Target, the putative Se/S carrier protein-like domain-containing protein from Bacillota: MDESNIEKQKDFYILFHNYTEGLKLEALLKQNKIKYVISPTPRKLSSFCGMSIKYQKKDEERIAVLVKEHDIKIEGFFGI

Starting antibody Fv, with VH and VL each numbered sequentially: VH: EVQLVESGAEVKKPGSSVKVSCKASGGTFGYFTISWVRQAPGQGLEWMGRIHFFLGQTRYAQKFQGRVTITADESTSTAYMELSSLRSEDTAVYYCARSPWIILINDTEYWGQGTTVTVSS VL: QSALTQPASVSGSLGQSVTISCTGTSSDVGGYSIVSWYQQHPGKAPNLMIYDTTRASGVSNRFSGSKSGNTASLTISGLQAEDEADYYCSSHAVKNPWVFGGGTKLTVL

Modelled complex:
């Protein structure tokens, strides 16, 4: 694998401590017409919750605002 | 170029508290996390906790739960770590760092210069 | 959290290669954790050299990282006097706290 291309091929995930917070964020993303994919948490990001939300980097700021405004508890935003 | 600048050295008595600051300059912030890591004289590195700067959400190492408080002030690009009920074994250099929680290969990791805290009678 | 085991010291002559080991468990080094390597000169903050197996920006290609089983390794080739420092491995995962090894003092002879 060419390590110089890792940035070009990154996928971005939001991780949660529990499913309830993940479902809350999913509902907000749907309401705000932000593209997302419910994904099994990537093994490299192993967390407490097997649910993750895969998103497009360009939407990260919009998502972060929603998370803050609605006090959604997340583990963070991760690129791999 | 981002720099993390920490507050000056402190000498404290047992039982008191210390609050160390970590100011980011010359760069972007908001979606990064700031960790606090300490190093006692002649010892290794020990993670204390972190804060997601924009969200204000924190996580603490079990050892420090109940004694450490980490906060952020977005308006000044500054994170704070307060350690209470100080003991002689809390004598250490305290570093702030952008946390490896977010694995973005194009990001550069930054560390403050360290703040020496000495706890003595 | 499990300790990461590093040798207390290693040494090598100018121009030689050395390898520093970092041994954990199947639940950290051998599992899903991200293993990183830090260099620390006296009086300075730690400096990231390797995260996972990738060199950090600006780090010489004399530094390389690898992982096999429950052991991660940092190899420094073409030793130079400036390489004399303390080296720490670390392990990190979302559900696991950020943990450092005990550190290894590298002496360049």
């Amino acid at each position: 694998m060419d390590e110089s291309n890792i940035e070009k091929q990154k996928d971005f995930y939001i991780l949660f401590h529990n499913y309830t917070e993940g479902l809350k964020l999913e509902a907000l993303l749907k309401q705000n017409k932000i593209k997302y994919v419910i994904s099994p948490t990537p093994r490299k990001l192993s967390s407490f919750c097997g649910m993750s939300i895969k998103y497009q980097k360009k939407d990260e700021e919009r998502i972060a605002v929603l998370v803050k405004e609605h006090d959604i508890k997340i583990e963070g935003f991760f690129g791999i | 170029e981002v720099q993390l600048v920490e507050s000056g050295a402190e000498v404290k008595k047992p039982g008191s508290s210390v609050k160390v600051s970590c100011k980011a300059s010359g760069g972007t912030f908001g979606y990064f996390t700031i960790s606090w890591v300490r190093q006692a004289p002649g010892q290794g590195l020990e993670w204390m906790g972190r804060i997601h700067f924009f969200l204000g959400q924190t996580r603490y190492a079990q050892k420090f739960q109940g004694r450490v408080t980490i906060t952020a002030d977005e308006s000044t690009s500054t994170a704070y770590m307060e350690l209470s009920s100080l003991r002689s074994e809390d004598t250490a250099v305290y570093y702030c760092a952008r946390s490896p929680w977010i694995i973005l290969i194009n990001d550069t990791e930054y560390w403050g210069q360290g703040t020496t805290v000495t706890v003595s009678s | 959290q499990s300790a990461l085991t590093q040798p207390a010291s290693v040494s090598g002559s100018l121009g030689q290669s050395v390898t520093i080991s970092c041994t954990g468990t199947s639940s950290d080094v051998g599992g899903y954790s991200i293993v990183s390597w830090y260099q620390q000169h006296p009086g300075k903050a730690p400096n990231l050299m390797i995260y996972d197996t990738t060199r950090a920006s600006g780090v010489s290609n004399r530094f390389s990282g690898s992982k096999s089983g429950n052991t991660a390794s940092l190899t420094i080739s073409g030793l130079q006097a400036e390489d004399e420092a303390d080296y720490y491995c670390s392990s990190h995962a979302v559900k696991n706290p950020w943990v450092f090894g005990g550190g290894t003092k590298l002496t360049v002879l």

All structures and binding outcomes here are computed predictions, and none has been measured.

What does VH R59A do in CDR-H2?

Prediction: Computed binding goes down. Neither the long, positive arginine nor the small alanine holds a consistent contact with the target here, so the contacts do not explain the loss. The starting design remains the current lead.

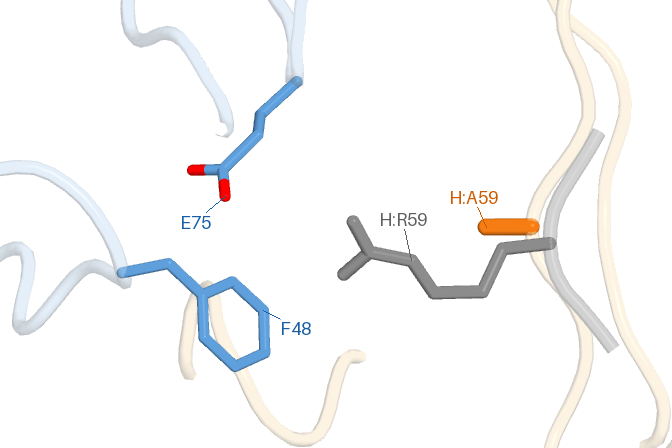
VH R59A is shown with the old side chain in gray, the new one in orange, and target Phe48 and Glu75 in blue. These views use one predicted model apiece and draw its polar contacts as dashes; the text counts only contacts that most of the models share.

How does VH L55E, in the same loop, fare?

Prediction: Computed binding goes down sharply. VH Leu55 rests against target Val67, Lys68 and Ile74, whereas the glutamate candidate cannot be placed reliably on the target. Despite the lysine, this patch is largely nonpolar and probably accommodates a charge poorly. Leucine stays.

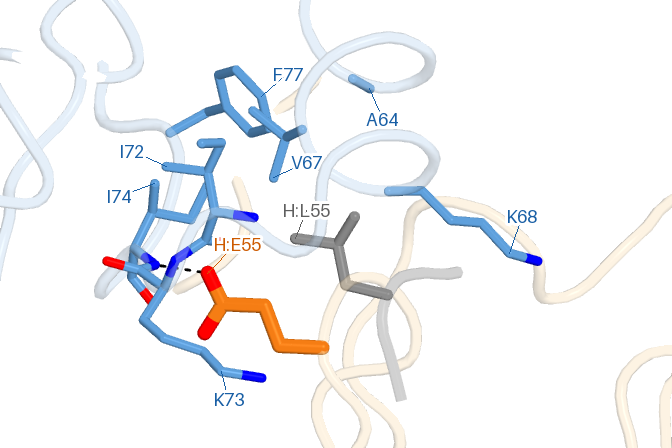
VH L55E is shown with target residues including Val67, Lys68 and Ile74.

What follows from VH Q57W, also in CDR-H2?

Prediction: There is a large drop in computed binding. VH Gln57 hydrogen-bonds to the backbone of target Ile72 and Ile74; with tryptophan, no dependable binding arrangement emerges. The bulky ring presumably cannot reproduce the bonds of the slender amide. The edit is discarded.

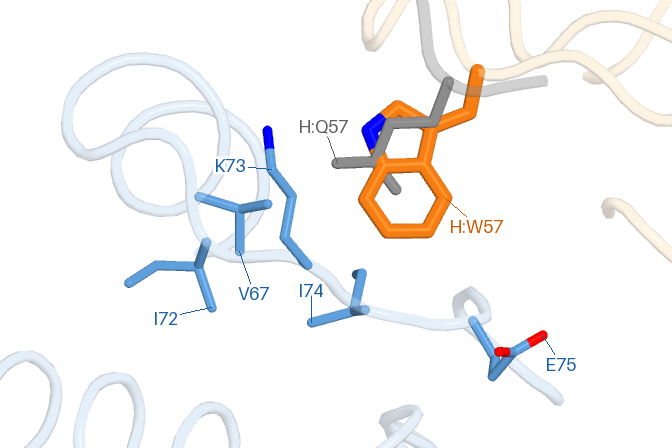
VH Q57W appears with target Val67 and the stretch from Ile72 to Glu75.

What happens with VH I105N/VL V94W, in CDR-H3 and CDR-L3?

Prediction: The pair sends computed binding down. In the current lead, VH Ile105 touches target Lys10, and VL Val94 nestles among target Leu15, Leu45, Ser47, Glu75 and Phe78. The candidate's placement is too uncertain to assign new contacts. Tryptophan may overfill the valine's site, but the edits cannot be judged separately, and neither is kept.

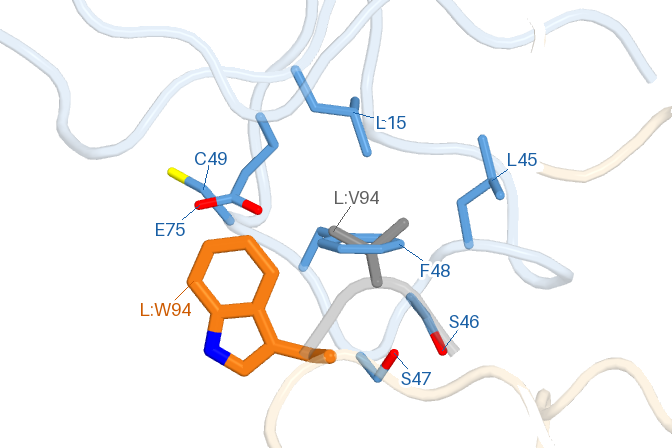
VL V94W is drawn with target residues including Leu15, Leu45, Ser47 and Glu75.

What does VH I105H do by itself?

Prediction: Computed binding stays about level. Histidine gives up the isoleucine's contact with target Lys10 and finds no regular partner. Elsewhere, VH His52 gains a hydrogen bond to the backbone of target Glu75, while VL Lys95 leaves target Ser46. The isoleucine's contact seems dispensable, and the current lead is unchanged.

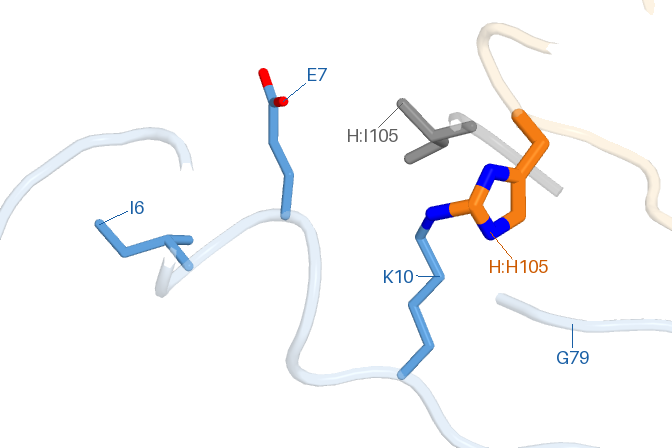
VH I105H is shown with target Ile6, Glu7, Lys10 and Gly79.

What is the effect of VH I102V in CDR-H3?

Prediction: Computed binding goes up. Isoleucine only grazes target Phe77 and Phe78, while valine settles against both and also meets target Phe12. Being one carbon smaller may let the side chain sit more snugly on these aromatic strand residues. This candidate becomes the current lead.

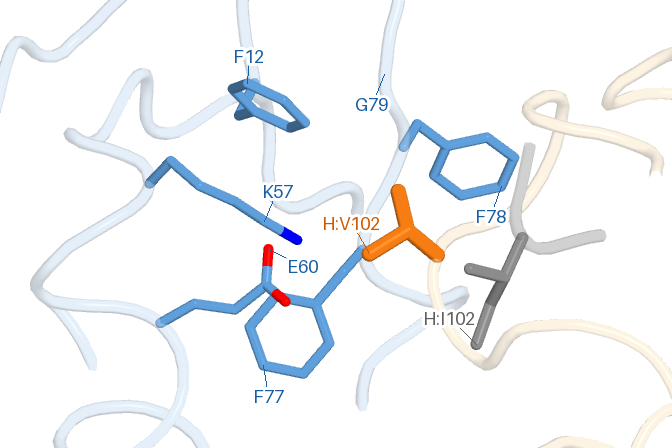
VH I102V is shown with target Phe12, Phe77 and Phe78, with the old binder overlaid on the new pose.

How does VH W101F/VL H92Y, in CDR-H3 and CDR-L3, compare?

Prediction: Together the edits raise computed binding. VH Phe101 keeps the tryptophan's packing with target Ala64 and Phe77 but loses its hydrogen bond and packing with target Glu60. VL Tyr92 reaches target Phe78, where histidine had no lasting contact. The added aromatic packing may help, though neither edit can be credited alone. Both are carried forward.

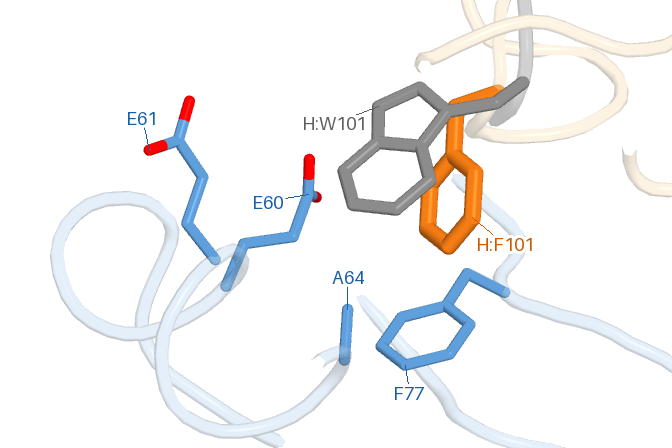
VH W101F appears with target Glu60, Glu61, Ala64 and Phe77.

What does VH Q57Y do in CDR-H2?

Prediction: Computed binding falls steeply. Tyrosine lies against target Val67 and Ile74 and still bonds to the Ile72 backbone, but the glutamine's bond to the Ile74 backbone is gone. VH Leu55 gains contact with target Phe77, while VL Tyr92 loses target Phe78. Taken with the tryptophan result, this suggests that the site favors a slim hydrogen-bonding group over an aromatic ring. Glutamine stays.

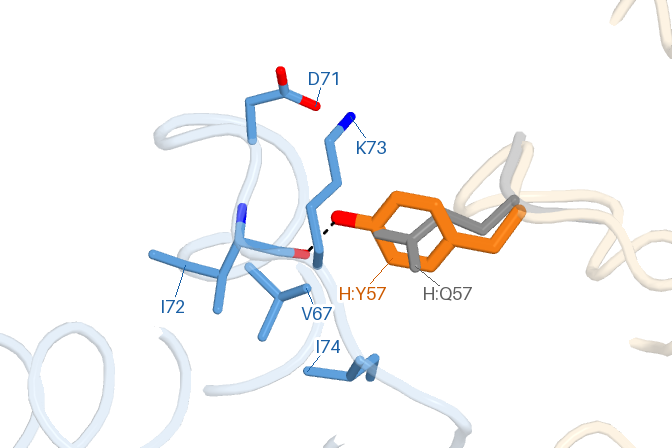
VH Q57Y is drawn with target residues including Val67, Ile72 and Ile74.

What comes of VH L104D in CDR-H3?

Prediction: Computed binding goes far down. The edit trades leucine's packing against target Phe78 for contact and a salt bridge with target Lys10, and VH Ile105 loses target Phe12. VH His52 and VL Tyr92 gain hydrogen bonds to target Glu75, and VL Val94 reaches target Phe48. Nonpolar cover over Phe78 appears to be worth more than these gains. The current lead stands.

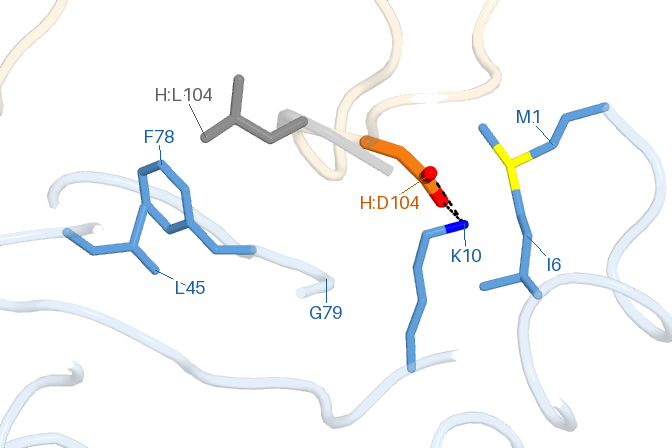
VH L104D is shown with target residues including Lys10 and Phe78.

How does VH I103N/VL V94T, in CDR-H3 and CDR-L3, turn out?

Prediction: Computed binding drops by a wide margin. VH Ile103 packs against target Phe78 and forms backbone-to-backbone hydrogen bonds with target Phe77 and Gly79; asparagine retains only the Phe77 bond. VL Thr94 merely brushes target Ser47, losing the valine's other contacts.

The binder also shifts. VH Arg59 loses target Phe48, and VH Phe101 loses target Ala64 and Phe77, while VL Ile34 and Asp52 engage target Lys44 and VH His52 bonds to the target Glu75 backbone. Polar groups probably suit these largely nonpolar sites poorly, but each edit's share is unknown. Neither is kept.

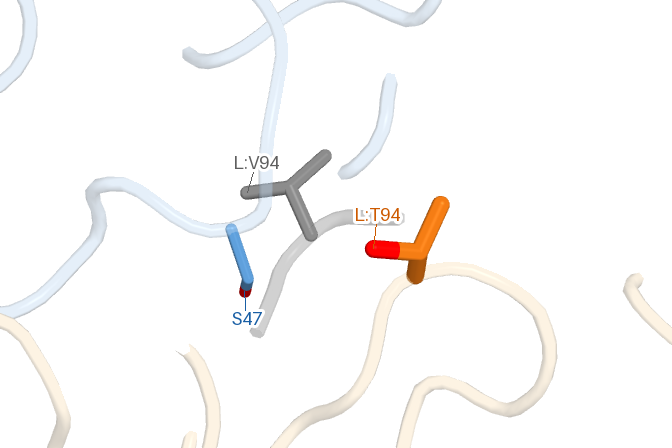
VL V94T is shown with target Ser47, with the old binder superimposed on the new pose.

What does VH Y31L do in CDR-H1?

Prediction: Little changes in computed binding. Leucine preserves the tyrosine's packing with target Glu61 but lacks its hydrogen bond to target Glu60, and VH His52 gains a bond to the target Glu75 backbone. The lost bond may be minor or offset. The current lead keeps tyrosine.

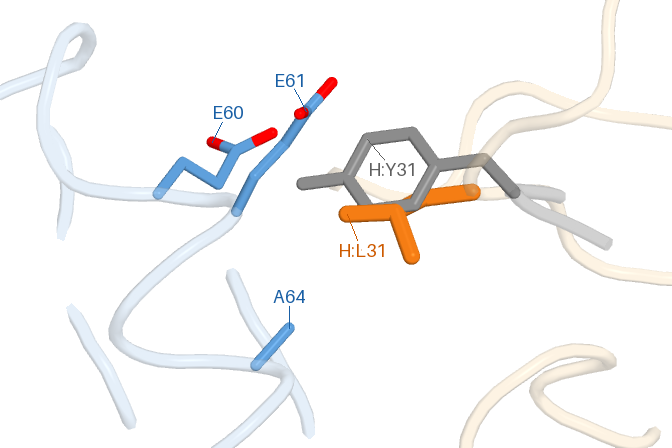
VH Y31L appears with target Glu60, Glu61 and Ala64.

What happens with VH I105T in CDR-H3?

Prediction: Computed binding holds roughly steady. Isoleucine touches target Lys10 and Phe12 in the current lead, whereas threonine touches Lys10 and Gly79. As histidine was also tolerated, this position does not seem to need a strongly hydrophobic side chain. The edit is not adopted.

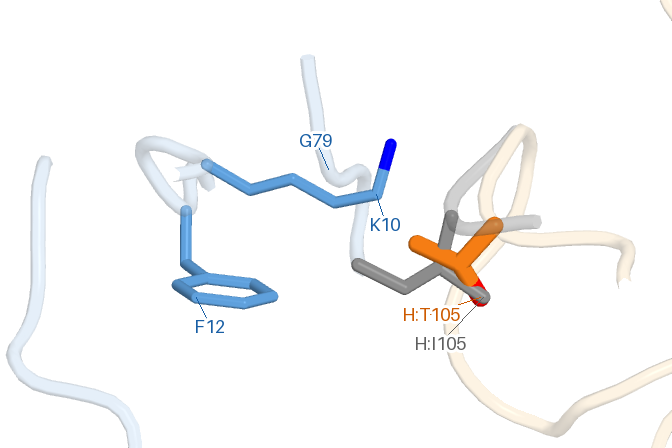
VH I105T is drawn with target Lys10, Phe12 and Gly79.

What is the effect of VH T108L/VL I34F, in CDR-H3 and CDR-L1?

Prediction: Computed binding goes up with this pair. Neither position contacts the target consistently, before or after. VH Ile105 moves from target Phe12 to Gly79, and VL Tyr32 loses target Lys44, which does not explain the gain. An indirect effect on loop shape is possible. Both edits enter the current lead.

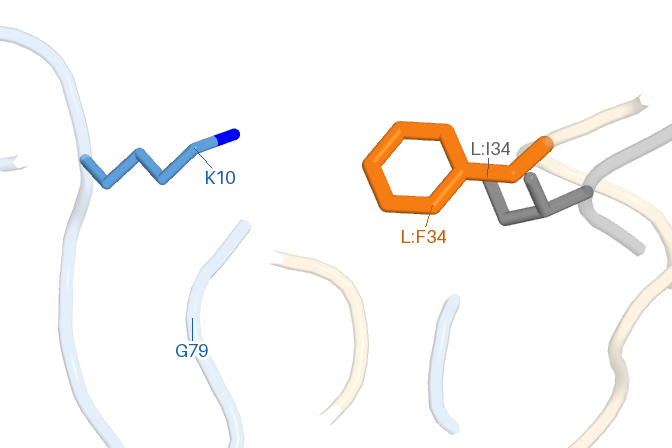
VL I34F is shown with target Lys10 and Gly79.

How does VH L104D behave in this updated background?

Prediction: Computed binding goes down. Aspartate again exchanges packing against target Phe78 for contact and a salt bridge with target Lys10. VH Ile105 loses target Lys10 and Gly79, and contact with target Ala64 passes from VH Phe101 to VH Tyr31. A loss in both backgrounds supports a preference for nonpolar contact here, and leucine stays.

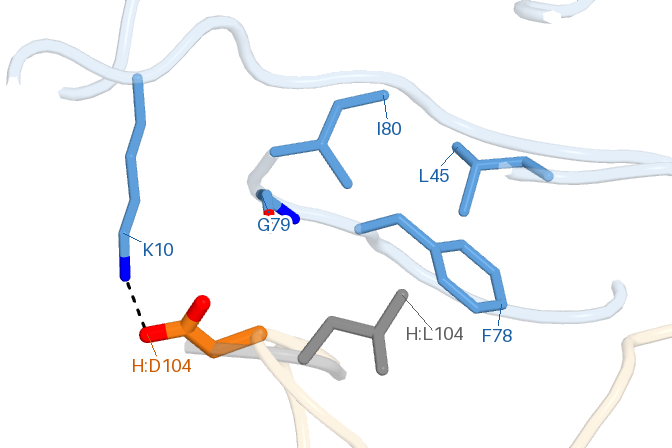
VH L104D appears with target residues including Lys10, Phe78 and Gly79.

What follows from VH H52Y in CDR-H2?

Prediction: The edit takes computed binding up. Histidine only skims target Glu75 and Gly76, while tyrosine lies against Gly76 and hydrogen-bonds to the backbone of target Phe77. Glycine's lack of a side chain probably leaves room for the ring, and the longer reach may bring the hydroxyl to the strand. The edit is kept.

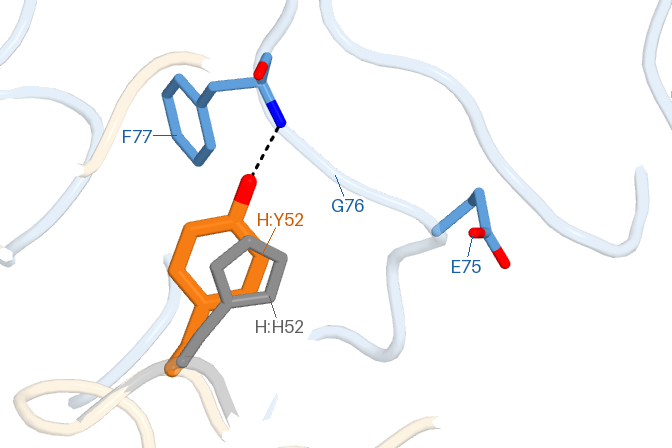
VH H52Y is drawn with target Glu75, Gly76 and Phe77.

The best design overall carries VH H52Y/W101F/I102V/T108L and VL I34F/H92Y. Its computed binding is far above that of the starting design, and its interface is modelled with confidence.

Final sequence: VH: EVQLVESGAEVKKPGSSVKVSCKASGGTFGYFTISWVRQAPGQGLEWMGRIYFFLGQTRYAQKFQGRVTITADESTSTAYMELSSLRSEDTAVYYCARSPFVILINDLEYWGQGTTVTVSS VL: QSALTQPASVSGSLGQSVTISCTGTSSDVGGYSFVSWYQQHPGKAPNLMIYDTTRASGVSNRFSGSKSGNTASLTISGLQAEDEADYYCSSYAVKNPWVFGGGTKLTVL

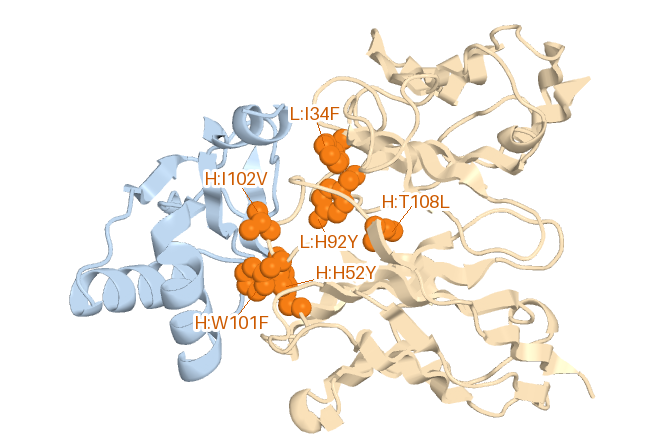
The whole final complex is shown with the target in pale blue, the binder in pale orange, and side chains that differ from the start as orange spheres.

The predictions favor a binder that follows the target strand from Glu75 to Gly79 and covers its phenylalanines. VH Ile103 pairs with that backbone, while VH Phe101, Val102 and Leu104 and VL Tyr92 supply aromatic or aliphatic packing, with valine preferred to isoleucine at VH 102. The small, nonpolar VL Val94 fits beside target Leu15, Leu45 and Phe78.

In CDR-H2, they favor tyrosine at VH 52 and glutamine at VH 57 for bonding to the target backbone, and nonpolar VH Phe54 and Leu55 against the target helix. In the final model, VH Arg50 and Arg59 form salt bridges with target Glu75, as does framework VH Glu74 with target Lys68. VH 31 and 105 look more tolerant of change.

The predictions argue against acidic side chains at VH 55 or 104, large aromatics at VH 57 and alanine at VH 59. Asparagine at VH 103 and tryptophan or threonine at VL 94 also merit caution, though that evidence comes only from paired edits.